# Substitutions in an antibody Fv against an archaeal lipoate-protein ligase

Target, a lipoate-protein ligase from Archaea: MDSIVKKQFKVAGGKLLKASFSVDEGKLKDVKITGDFFLYPEEAIEGLILSLNDIEFEESIIEKAVSVYLKDNNAEFVGASPNDVAKLFTQEVEDSK

Starting Fv, with each chain numbered sequentially: VH: QVQLVQSGAEVKKTGSSVKVSCKASGYTFTYLPIHWVRQAPGQALEWMGHFIIIRDQIKYNDKFKGRVTLTVDRSMSTAYMELSSLRSEDTAMYYCKTSLVVRHYWGQGTMVTVSS VL: DIVMTQSPDSLAVSLGERATINCKSSQSLDWTDYDLSFVTWYQQKPGQPPKLLIYWGTSRASGVPDRFSGSGSGTDFTLTISSLQAEDVAVYYCQNSKNGVLTFGQGTKVEIK

Predicted structure:
Amino acid sequence: MDSIVKKQFKVAGGKLLKASFSVDEGKLKDVKITGDFFLYPEEAIEGLILSLNDIEFEESIIEKAVSVYLKDNNAEFVGASPNDVAKLFTQEVEDSK
Amino acid sequence: QVQLVQSGAEVKKTGSSVKVSCKASGYTFTYLPIHWVRQAPGQALEWMGHFIIIRDQIKYNDKFKGRVTLTVDRSMSTAYMELSSLRSEDTAMYYCKTSLVVRHYWGQGTMVTVSS
Amino acid sequence: DIVMTQSPDSLAVSLGERATINCKSSQSLDWTDYDLSFVTWYQQKPGQPPKLLIYWGTSRASGVPDRFSGSGSGTDFTLTISSLQAEDVAVYYCQNSKNGVLTFGQGTKVEIK
């Protein structure tokens, strides 16, 4: 089952994150992330998205993958954290519009 | 599918230089760092340095500092490792590698043989 | 900076028996949440580049058989092959990636007894 899921997550301090993805055999597919954050360098968002494909759909694994990508590429989030991204994907909340 | 394809084997004389290429495909070249690792016959893997392409930042293993030069050609999606002042102990298989956090990709290796 | 020291240098194990390879780091490789390690394990067969077995200390890479497992924390890490198969004859390397700098253990050669 490869239905596209759309979620959003309000970060402490008011920033809004959005994701679009599917889950296939417990793994993330077709990942997109948008929202009110700055990522330096800006292109790092594409590399981050690429690195999240095929990882397990599990909060701690997503958080760690985000953290490792940022460290390996000397990249920085401003306005969001690796934990915020993980919660964006995995939290059990009502569908948002 | 991520793929790293390296240039062919080299036979070099002591005192010369070698430049190994590593062409990346299956992803946007700038999004992942390229590491260079060598392995002398029967010996352990040895990290030579990396190029964080998205940041244009290079770090060398101090053992090789001064003899190794890492460069990239972004238009060709190709990384290069040049080792100068070659010695017989530089005879080794040279690899490029990158990773997508949970997936690791290695080039096929480039054998460099240094003789007098 | 971070030194990785493997033991033993070589290991002979009967088919179907357990093989255990140890790796010690000069600094803690724990992530701050304490359930992830910056330790990677590779298998390398003659004439081939290294193949990823274990990432983050305990996680098996895709396609790696269940008999391979990683464990440990802090500065002490272990790769276990629970039931050695003929195709597991190889050299095994631990690797640190904590600071984006790769440092490798010296390797452990596993052979059939």
């Amino acid at each position: 089952m490869d239905s596209i899921v759309k979620k959003q997550f309000k970060v402490a301090g008011g920033k809004l994150l959005k994701a679009s993805f599917s889950v296939d055999e417990g793994k993330l597919k077709d990942v997109k992330i948008t929202g009110d954050f700055f990522l330096y360098p800006e292109e790092a968002i594409e590399g981050l998205i690429l690195s999240l494909n095929d990882i397990e759909f599990e909060e701690s694994i997503i958080e760690k993958a985000v953290s490792v990508y940022l460290k390996d590429n000397n990249a920085e989030f401003v306005g969001a954290s690796p934990n915020d991204v993980a919660k964006l994907f995995t939290q059990e909340v009502e569908d948002s519009k | 599918q991520v793929q790293l394809v390296q240039s062919g084997a080299e036979v070099k004389k002591t005192g010369s230089s070698v430049k190994v290429s590593c062409k990346a495909s299956g992803y946007t070249f700038t999004y992942l760092p390229i590491h260079w690792v060598r392995q002398a016959p029967g010996q352990a893997l040895e990290w030579m340095g990396h190029f964080i392409i998205i940041r244009d930042q290079i770090k060398y293993n101090d053992k090789f500092k001064g003899r190794v030069t890492l460069t990239v050609d972004r238009s060709m999606s190709t990384a290069y490792m040049e080792l100068s002042s070659l010695r017989s102990e530089d005879t080794a298989m040279y690899y490029c590698k990158t990773s997508l956090v949970v997936r690791h990709y290695w080039g096929q290796g480039t054998m460099v043989t240094v003789s007098s | 900076d971070i030194v990785m020291t493997q033991s033993p240098d070589s290991l002979a194990v009967s088919l179907g028996e357990r093989a255990t390879i140890n790796c010690k780091s000069s600094q803690s490789l724990d992530w701050t949440d304490y359930d992830l390690s910056f330790v990677t394990w590779y298998q390398q067969k003659p004439g081939q580049p290294p193949k990823l077995l274990i990432y983050w200390g305990t996680s098996r890479a895709s396609g790696v058989p269940d008999r391979f497992s990683g464990s440990g924390s802090g500065t002490d890490f272990t790769l276990t092959i629970s039931s050695l198969q003929a195709e597991d004859v190889a050299v095994y390397y631990c690797q640190n990636s904590k600071n984006g700098v790769l440092t490798f253990g010296q390797g452990t050669k596993v052979e059939i007894k």

All structures and binding outcomes here were computed, and none was measured.

Variant 1. The heavy chain changed from R to K at position 55 (CDR-H2) and S to L at position 99 (CDR-H3). R55 had lain against target Y40, P41 and N74, hydrogen bonding to the N74 backbone, while S99 grazed target D72. The variant ranked worse, so the starting design remained the baseline. K55 kept those contacts and L99 met D72, but heavy I54 lost target E43. Leucine may suit an acidic neighbor poorly, though either substitution could have been responsible.

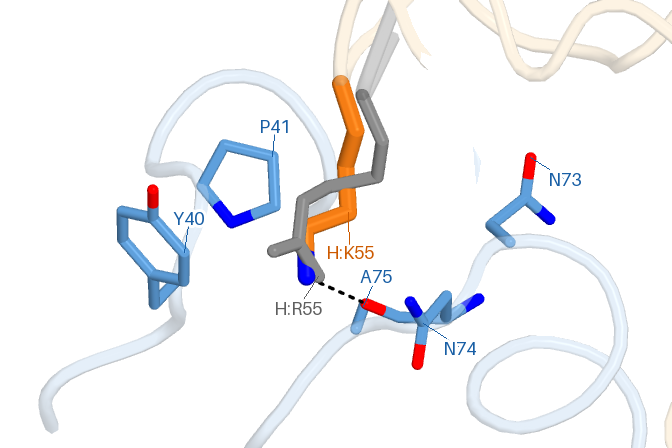
Heavy R to K at position 55 near target Y40, P41 and N74, with the old side chain gray, the new one orange and target residues blue. Here and below, any dashes link polar atoms that lie close in one sampled model; the text follows the consensus of the predictions, so the two can differ.

Variant 2. Heavy I54, which rested against target P41, E43 and A44, became M. Predicted affinity decreased, and the substitution was dropped. M54 reached target N73 but gave up E43, apparently a poor exchange in this setting.

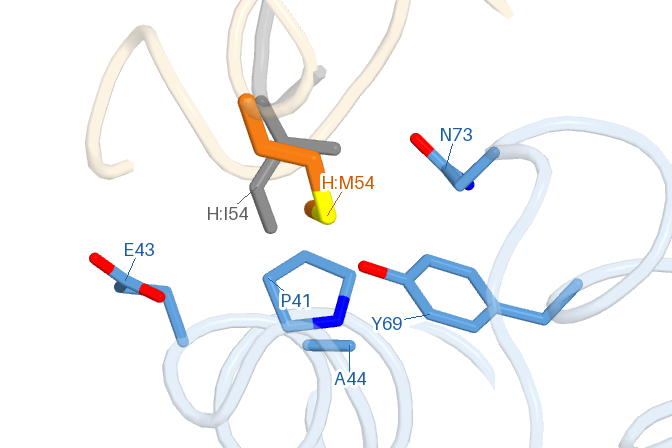
Heavy I to M at position 54, with target P41, E43, A44 and N73.

Variant 3. In heavy CDR-H1, P became A at position 33, where the proline only brushed target D72 and N73. This ranked far worse, and the complex could not be modelled with confidence. Such slight contacts hardly explain the loss; the rigid proline may have held the loop in shape.

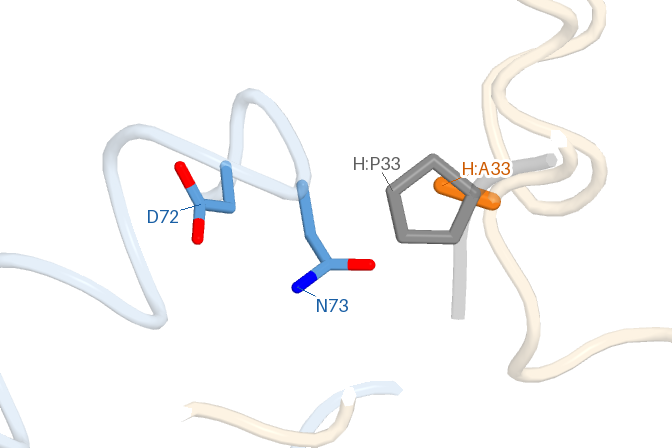
Heavy P to A at position 33, beside target D72 and N73.

Variant 4. The substitution was Q to L at heavy position 57, whose amide had hydrogen bonded to target N74. The design ranked worse. L57 still touched N74, and heavy R55 gained a hydrogen bond to it, but the exposed asparagine probably favored a polar partner at 57.

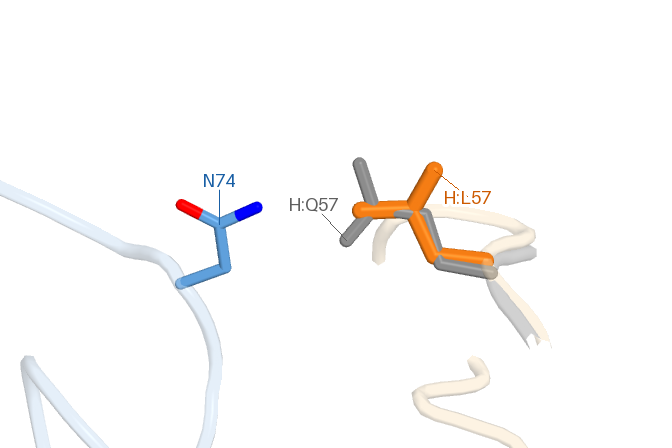
Heavy Q to L at position 57, beside target N74.

Variant 5. Light D35 in CDR-L1, which had no lasting contact with the target, became N. Predicted affinity fell. N35 made no stable contact either, so the contacts left this unexplained, although the lost negative charge may have mattered near target K64.

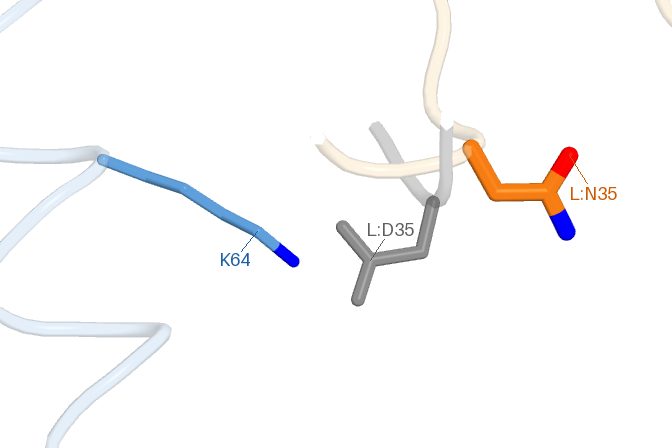
Light D to N at position 35, with target K64.

Variant 6. The heavy chain took I to Y at position 54 and R to D at position 55. The old pair had covered target Y40, P41, E43, A44 and N74. The variant ranked far worse, with no reliable placement on the target. Tyrosine may have been too bulky, or aspartate too short and unwelcome on an acidic surface.

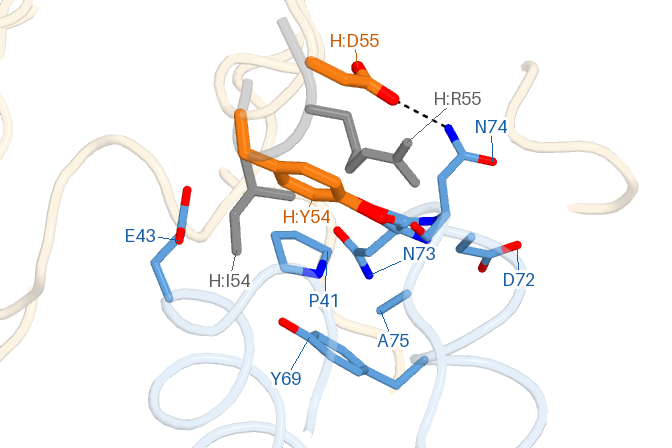
Heavy I to Y at position 54 and R to D at position 55, near target P41, E43 and N74.

Variant 7. Y became L at heavy position 31, and F became Y at light position 38. Heavy Y31 had leaned on target E46 and G47, its backbone hydrogen bonding to target Y69; light F38 skimmed target K71. Predicted affinity increased, and both substitutions entered the baseline. The contacts were essentially unchanged and offered no clear explanation. Leucine may have fitted the helix more comfortably, or the new hydroxyl may have suited K71.

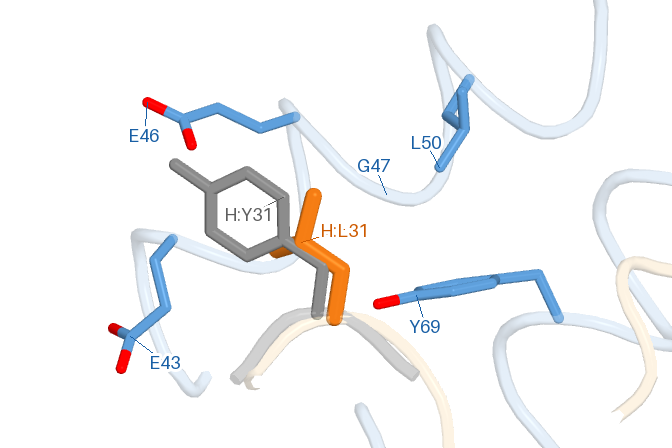
Heavy Y to L at position 31, with target E46, G47 and Y69.

Variant 8. The heavy substitutions were Y to F at position 27, which lightly touched target L50, and V to Q at position 102, which sat against target I55. The pair ranked worse than the new baseline. F27 lost touch with the target, while Q102 hydrogen bonded to the target D54 backbone and light N99 to target K71. Heavy V101 shifted from target V68 and Y69 to I55, so the new bonds may have come at the expense of nonpolar packing.

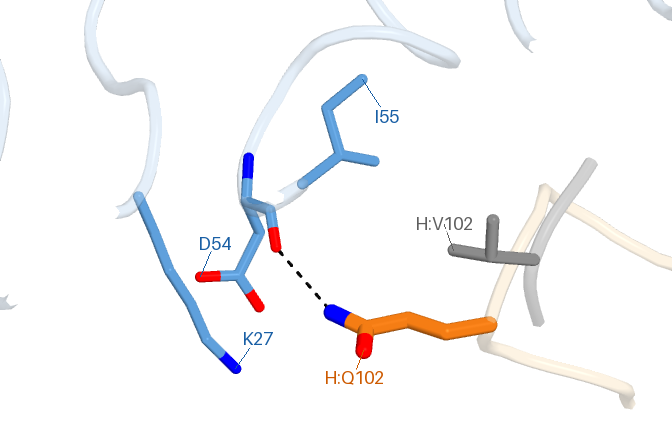
Heavy V to Q at position 102, near target D54 and I55.

Variant 9. Heavy L100, in contact with target L50 and S51, became M. The result was a decrease in predicted affinity. M100 retained only L50, suggesting that a longer side chain fitted poorly against this helix.

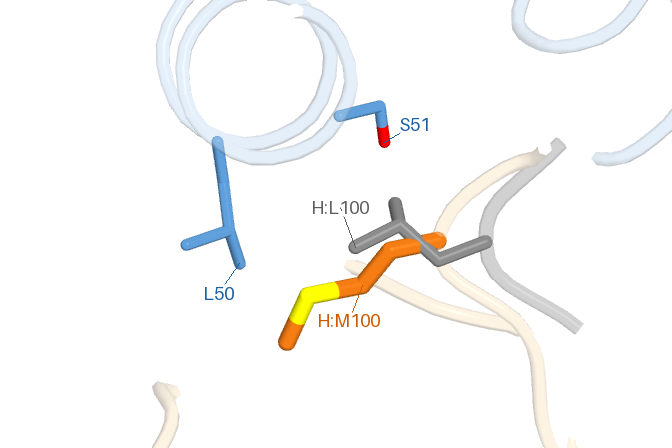
Heavy L to M at position 100, with target L50 and S51.

Variant 10. L became S at heavy position 100, next to target L50 and S51, and W became F at light position 31, next to target S67 and V68. The ranking was about level, and the baseline stood. S100 just reached S51, and F31 moved to target K64. Heavy L32 picked up L50 and heavy P33 met target N73, while heavy V101 again traded V68 and Y69 for I55. Gains and losses may have cancelled.

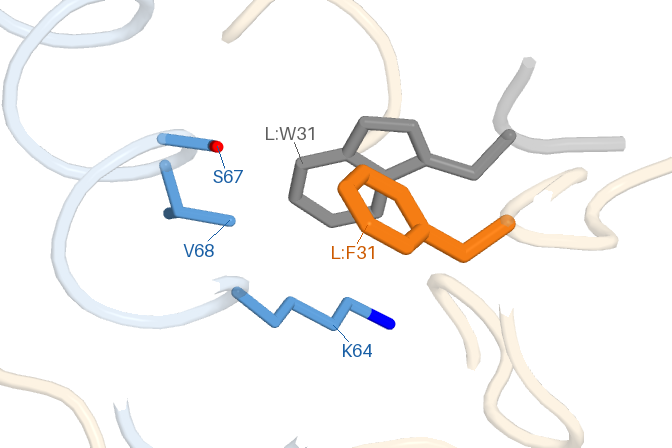
Light W to F at position 31, with target K64, S67 and V68.

Variant 11. The heavy chain changed from I to M at position 54 and L to A at position 100. In this baseline, I54 touched target P41, E43, A44 and N73, and L100 touched L50 and S51. The variant ranked better and became the baseline. M54 kept the same partners and A100 kept S51. Heavy L32 took over L50 and heavy L31 gained E43, although light Y34 lost target E63. Since M54 alone had ranked worse earlier, the smaller residue at 100 may have let CDR-H1 settle closer, but alanine was never tested alone.

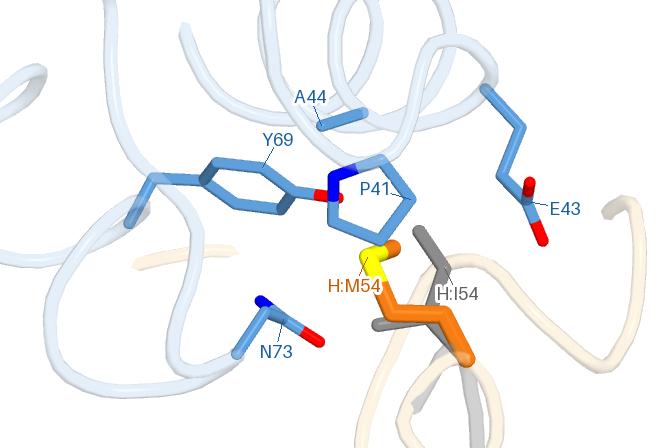
Heavy I to M at position 54, among target P41, E43, A44 and N73.

Variant 12. Heavy M54 became N and heavy R55 became V. Between them, the old residues had contacted target P41, E43, A44, N73 and N74. Predicted affinity dropped sharply, and no dependable complex emerged. Both replacements were shorter, and together they probably left this patch poorly covered.

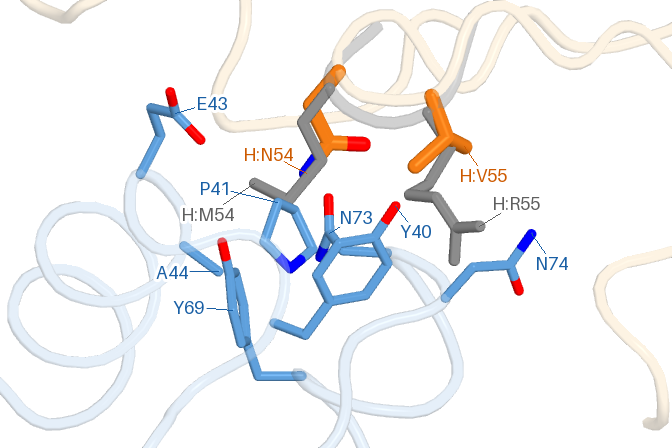
Heavy M to N at position 54 and R to V at position 55, near target P41, A44 and N74.

Variant 13. The substitutions were M to T at heavy position 54, over the target P41 and A44 patch, and A to S at heavy position 100, against target S51. This ranked far worse, leaving the binding arrangement uncertain. Serine at 100 had been tolerated in variant 10, so the short, polar threonine was the likelier cause.

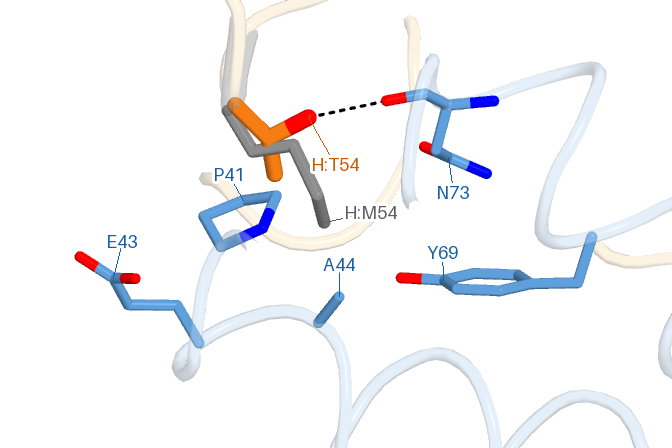
Heavy M to T at position 54, with target P41, E43, A44 and N73.

Variant 14. In heavy CDR-H3, A became Q at position 100 and V became K at position 101. Both had touched target S51, and V101 also nestled against target A65, V68 and Y69. Predicted affinity decreased greatly, and the Fv could not be placed reliably. Burying lysine in that largely nonpolar site was probably costly, and glutamine may have added crowding.

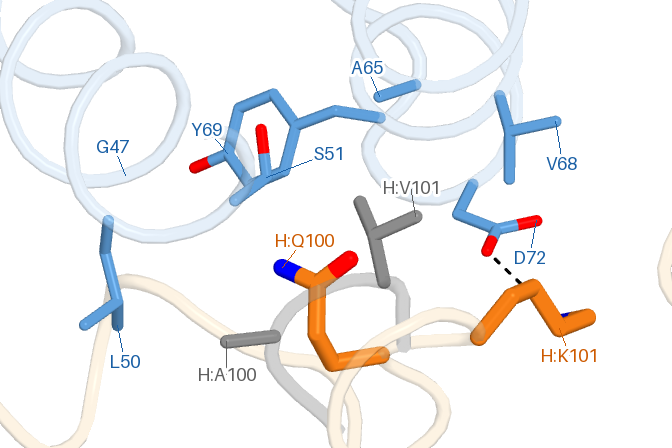
Heavy A to Q at position 100 and V to K at position 101, near target S51, A65, V68 and Y69.

Variant 15. Light N99 in CDR-L3, in marginal contact with target K71, became W. Predicted affinity hardly moved, and the substitution was not kept. The ring lay against K71, but covering a flexible surface lysine evidently added little.

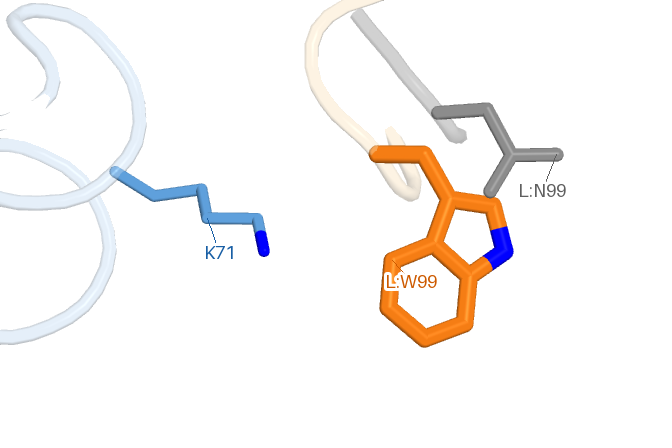
Light N to W at position 99, beside target K71.

Variant 16. The heavy chain took T to R at position 30 and M to I at position 54. T30 had grazed target E43, while M54 touched P41, E43, A44 and N73. The variant ranked about the same, so the baseline stayed. R30 formed a salt bridge with target E46, but I54 missed N73 and heavy L31 lost E43, perhaps offsetting it.

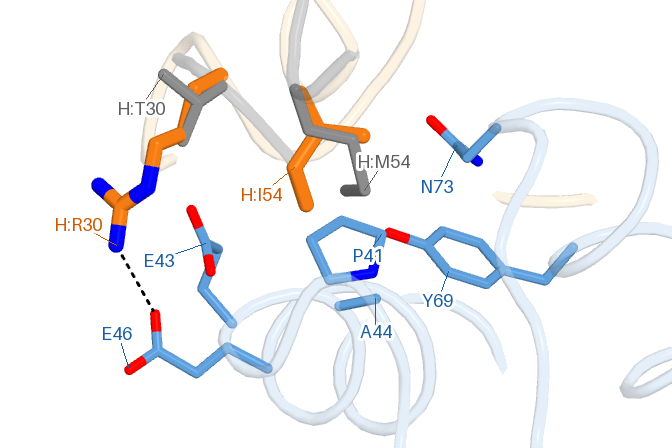
Heavy T to R at position 30 and M to I at position 54, with target P41, E43, E46 and N73.

Variant 17. L became F at heavy position 31, which contacted target E43, E46, G47 and Y69, and Q became I at heavy position 57, which hydrogen bonded to target N74. The combination ranked worse. F31 exchanged E43 for L50, and I57 touched N74 without the hydrogen bond. That echoed variant 4, though the aromatic ring at 31 may also have contributed.

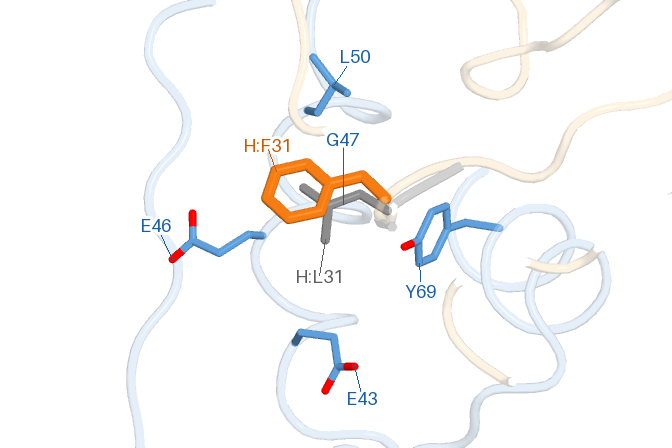
Heavy L to F at position 31, with target E43, E46, G47, L50 and Y69.

Variant 18. Light W31, now resting against target K64 and V68, became D. Predicted affinity increased, and the substitution was kept. D31 formed a salt bridge with target K71, and the light D35 backbone hydrogen bonded to K64. Light Y34 moved from target S60 to E63 and S67, while light W56 lost target I61. A small acidic residue probably complemented these lysines and let CDR-L1 reseat on the helix.

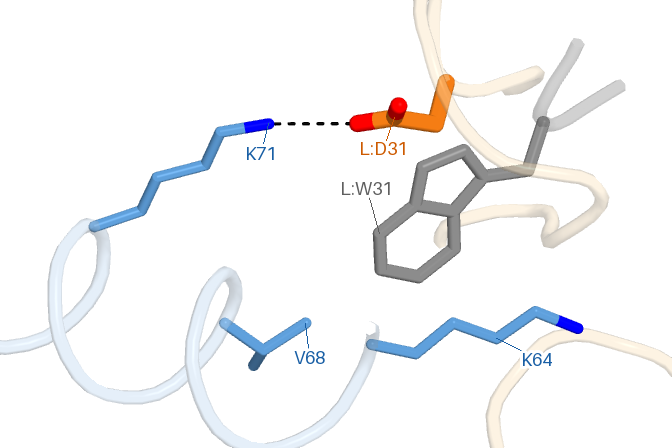
Light W to D at position 31, with target K64, V68 and K71.

Variant 18 was the best design overall and ranked far better than the start, with a confidently predicted interface. It carried heavy L31, M54 and A100, and light D31 and Y38.

Final Fv: VH: QVQLVQSGAEVKKTGSSVKVSCKASGYTFTLLPIHWVRQAPGQALEWMGHFIIMRDQIKYNDKFKGRVTLTVDRSMSTAYMELSSLRSEDTAMYYCKTSAVVRHYWGQGTMVTVSS VL: DIVMTQSPDSLAVSLGERATINCKSSQSLDDTDYDLSYVTWYQQKPGQPPKLLIYWGTSRASGVPDRFSGSGSGTDFTLTISSLQAEDVAVYYCQNSKNGVLTFGQGTKVEIK

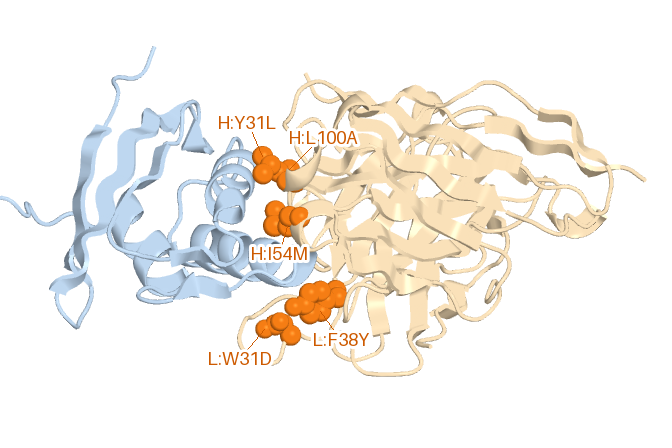
The final complex, with the target pale blue, the binder pale orange and side chains that differ from the start as orange spheres.

The predictions favored nonpolar side chains at the core of this interface: heavy V101 and light W56 against the target helix bearing A65 and V68, heavy V102 against target I55, and M or I at heavy 54 over target P41 and A44. Along the target helix from E43 to S51, they favored leucine at heavy 31 and alanine at heavy 100, with heavy L32 covering L50, although those substitutions succeeded only in pairs.

Around that core, the predictions favored matched polar partners. Heavy R55 and Q57 hydrogen bonded to target N74, and heavy R103 to the target backbone at L50 and N53. Light D31 and Y38 engaged target K71, while light Y34 and D35 engaged target E63 and K64.

The changes to avoid, by these predictions, were replacing heavy P33 with alanine, neutralizing light D35, putting methionine at heavy 100 and making heavy 57 nonpolar. Paired substitutions also warned against short polar residues or tyrosine at heavy 54, short residues at heavy 55 and lysine at heavy 101.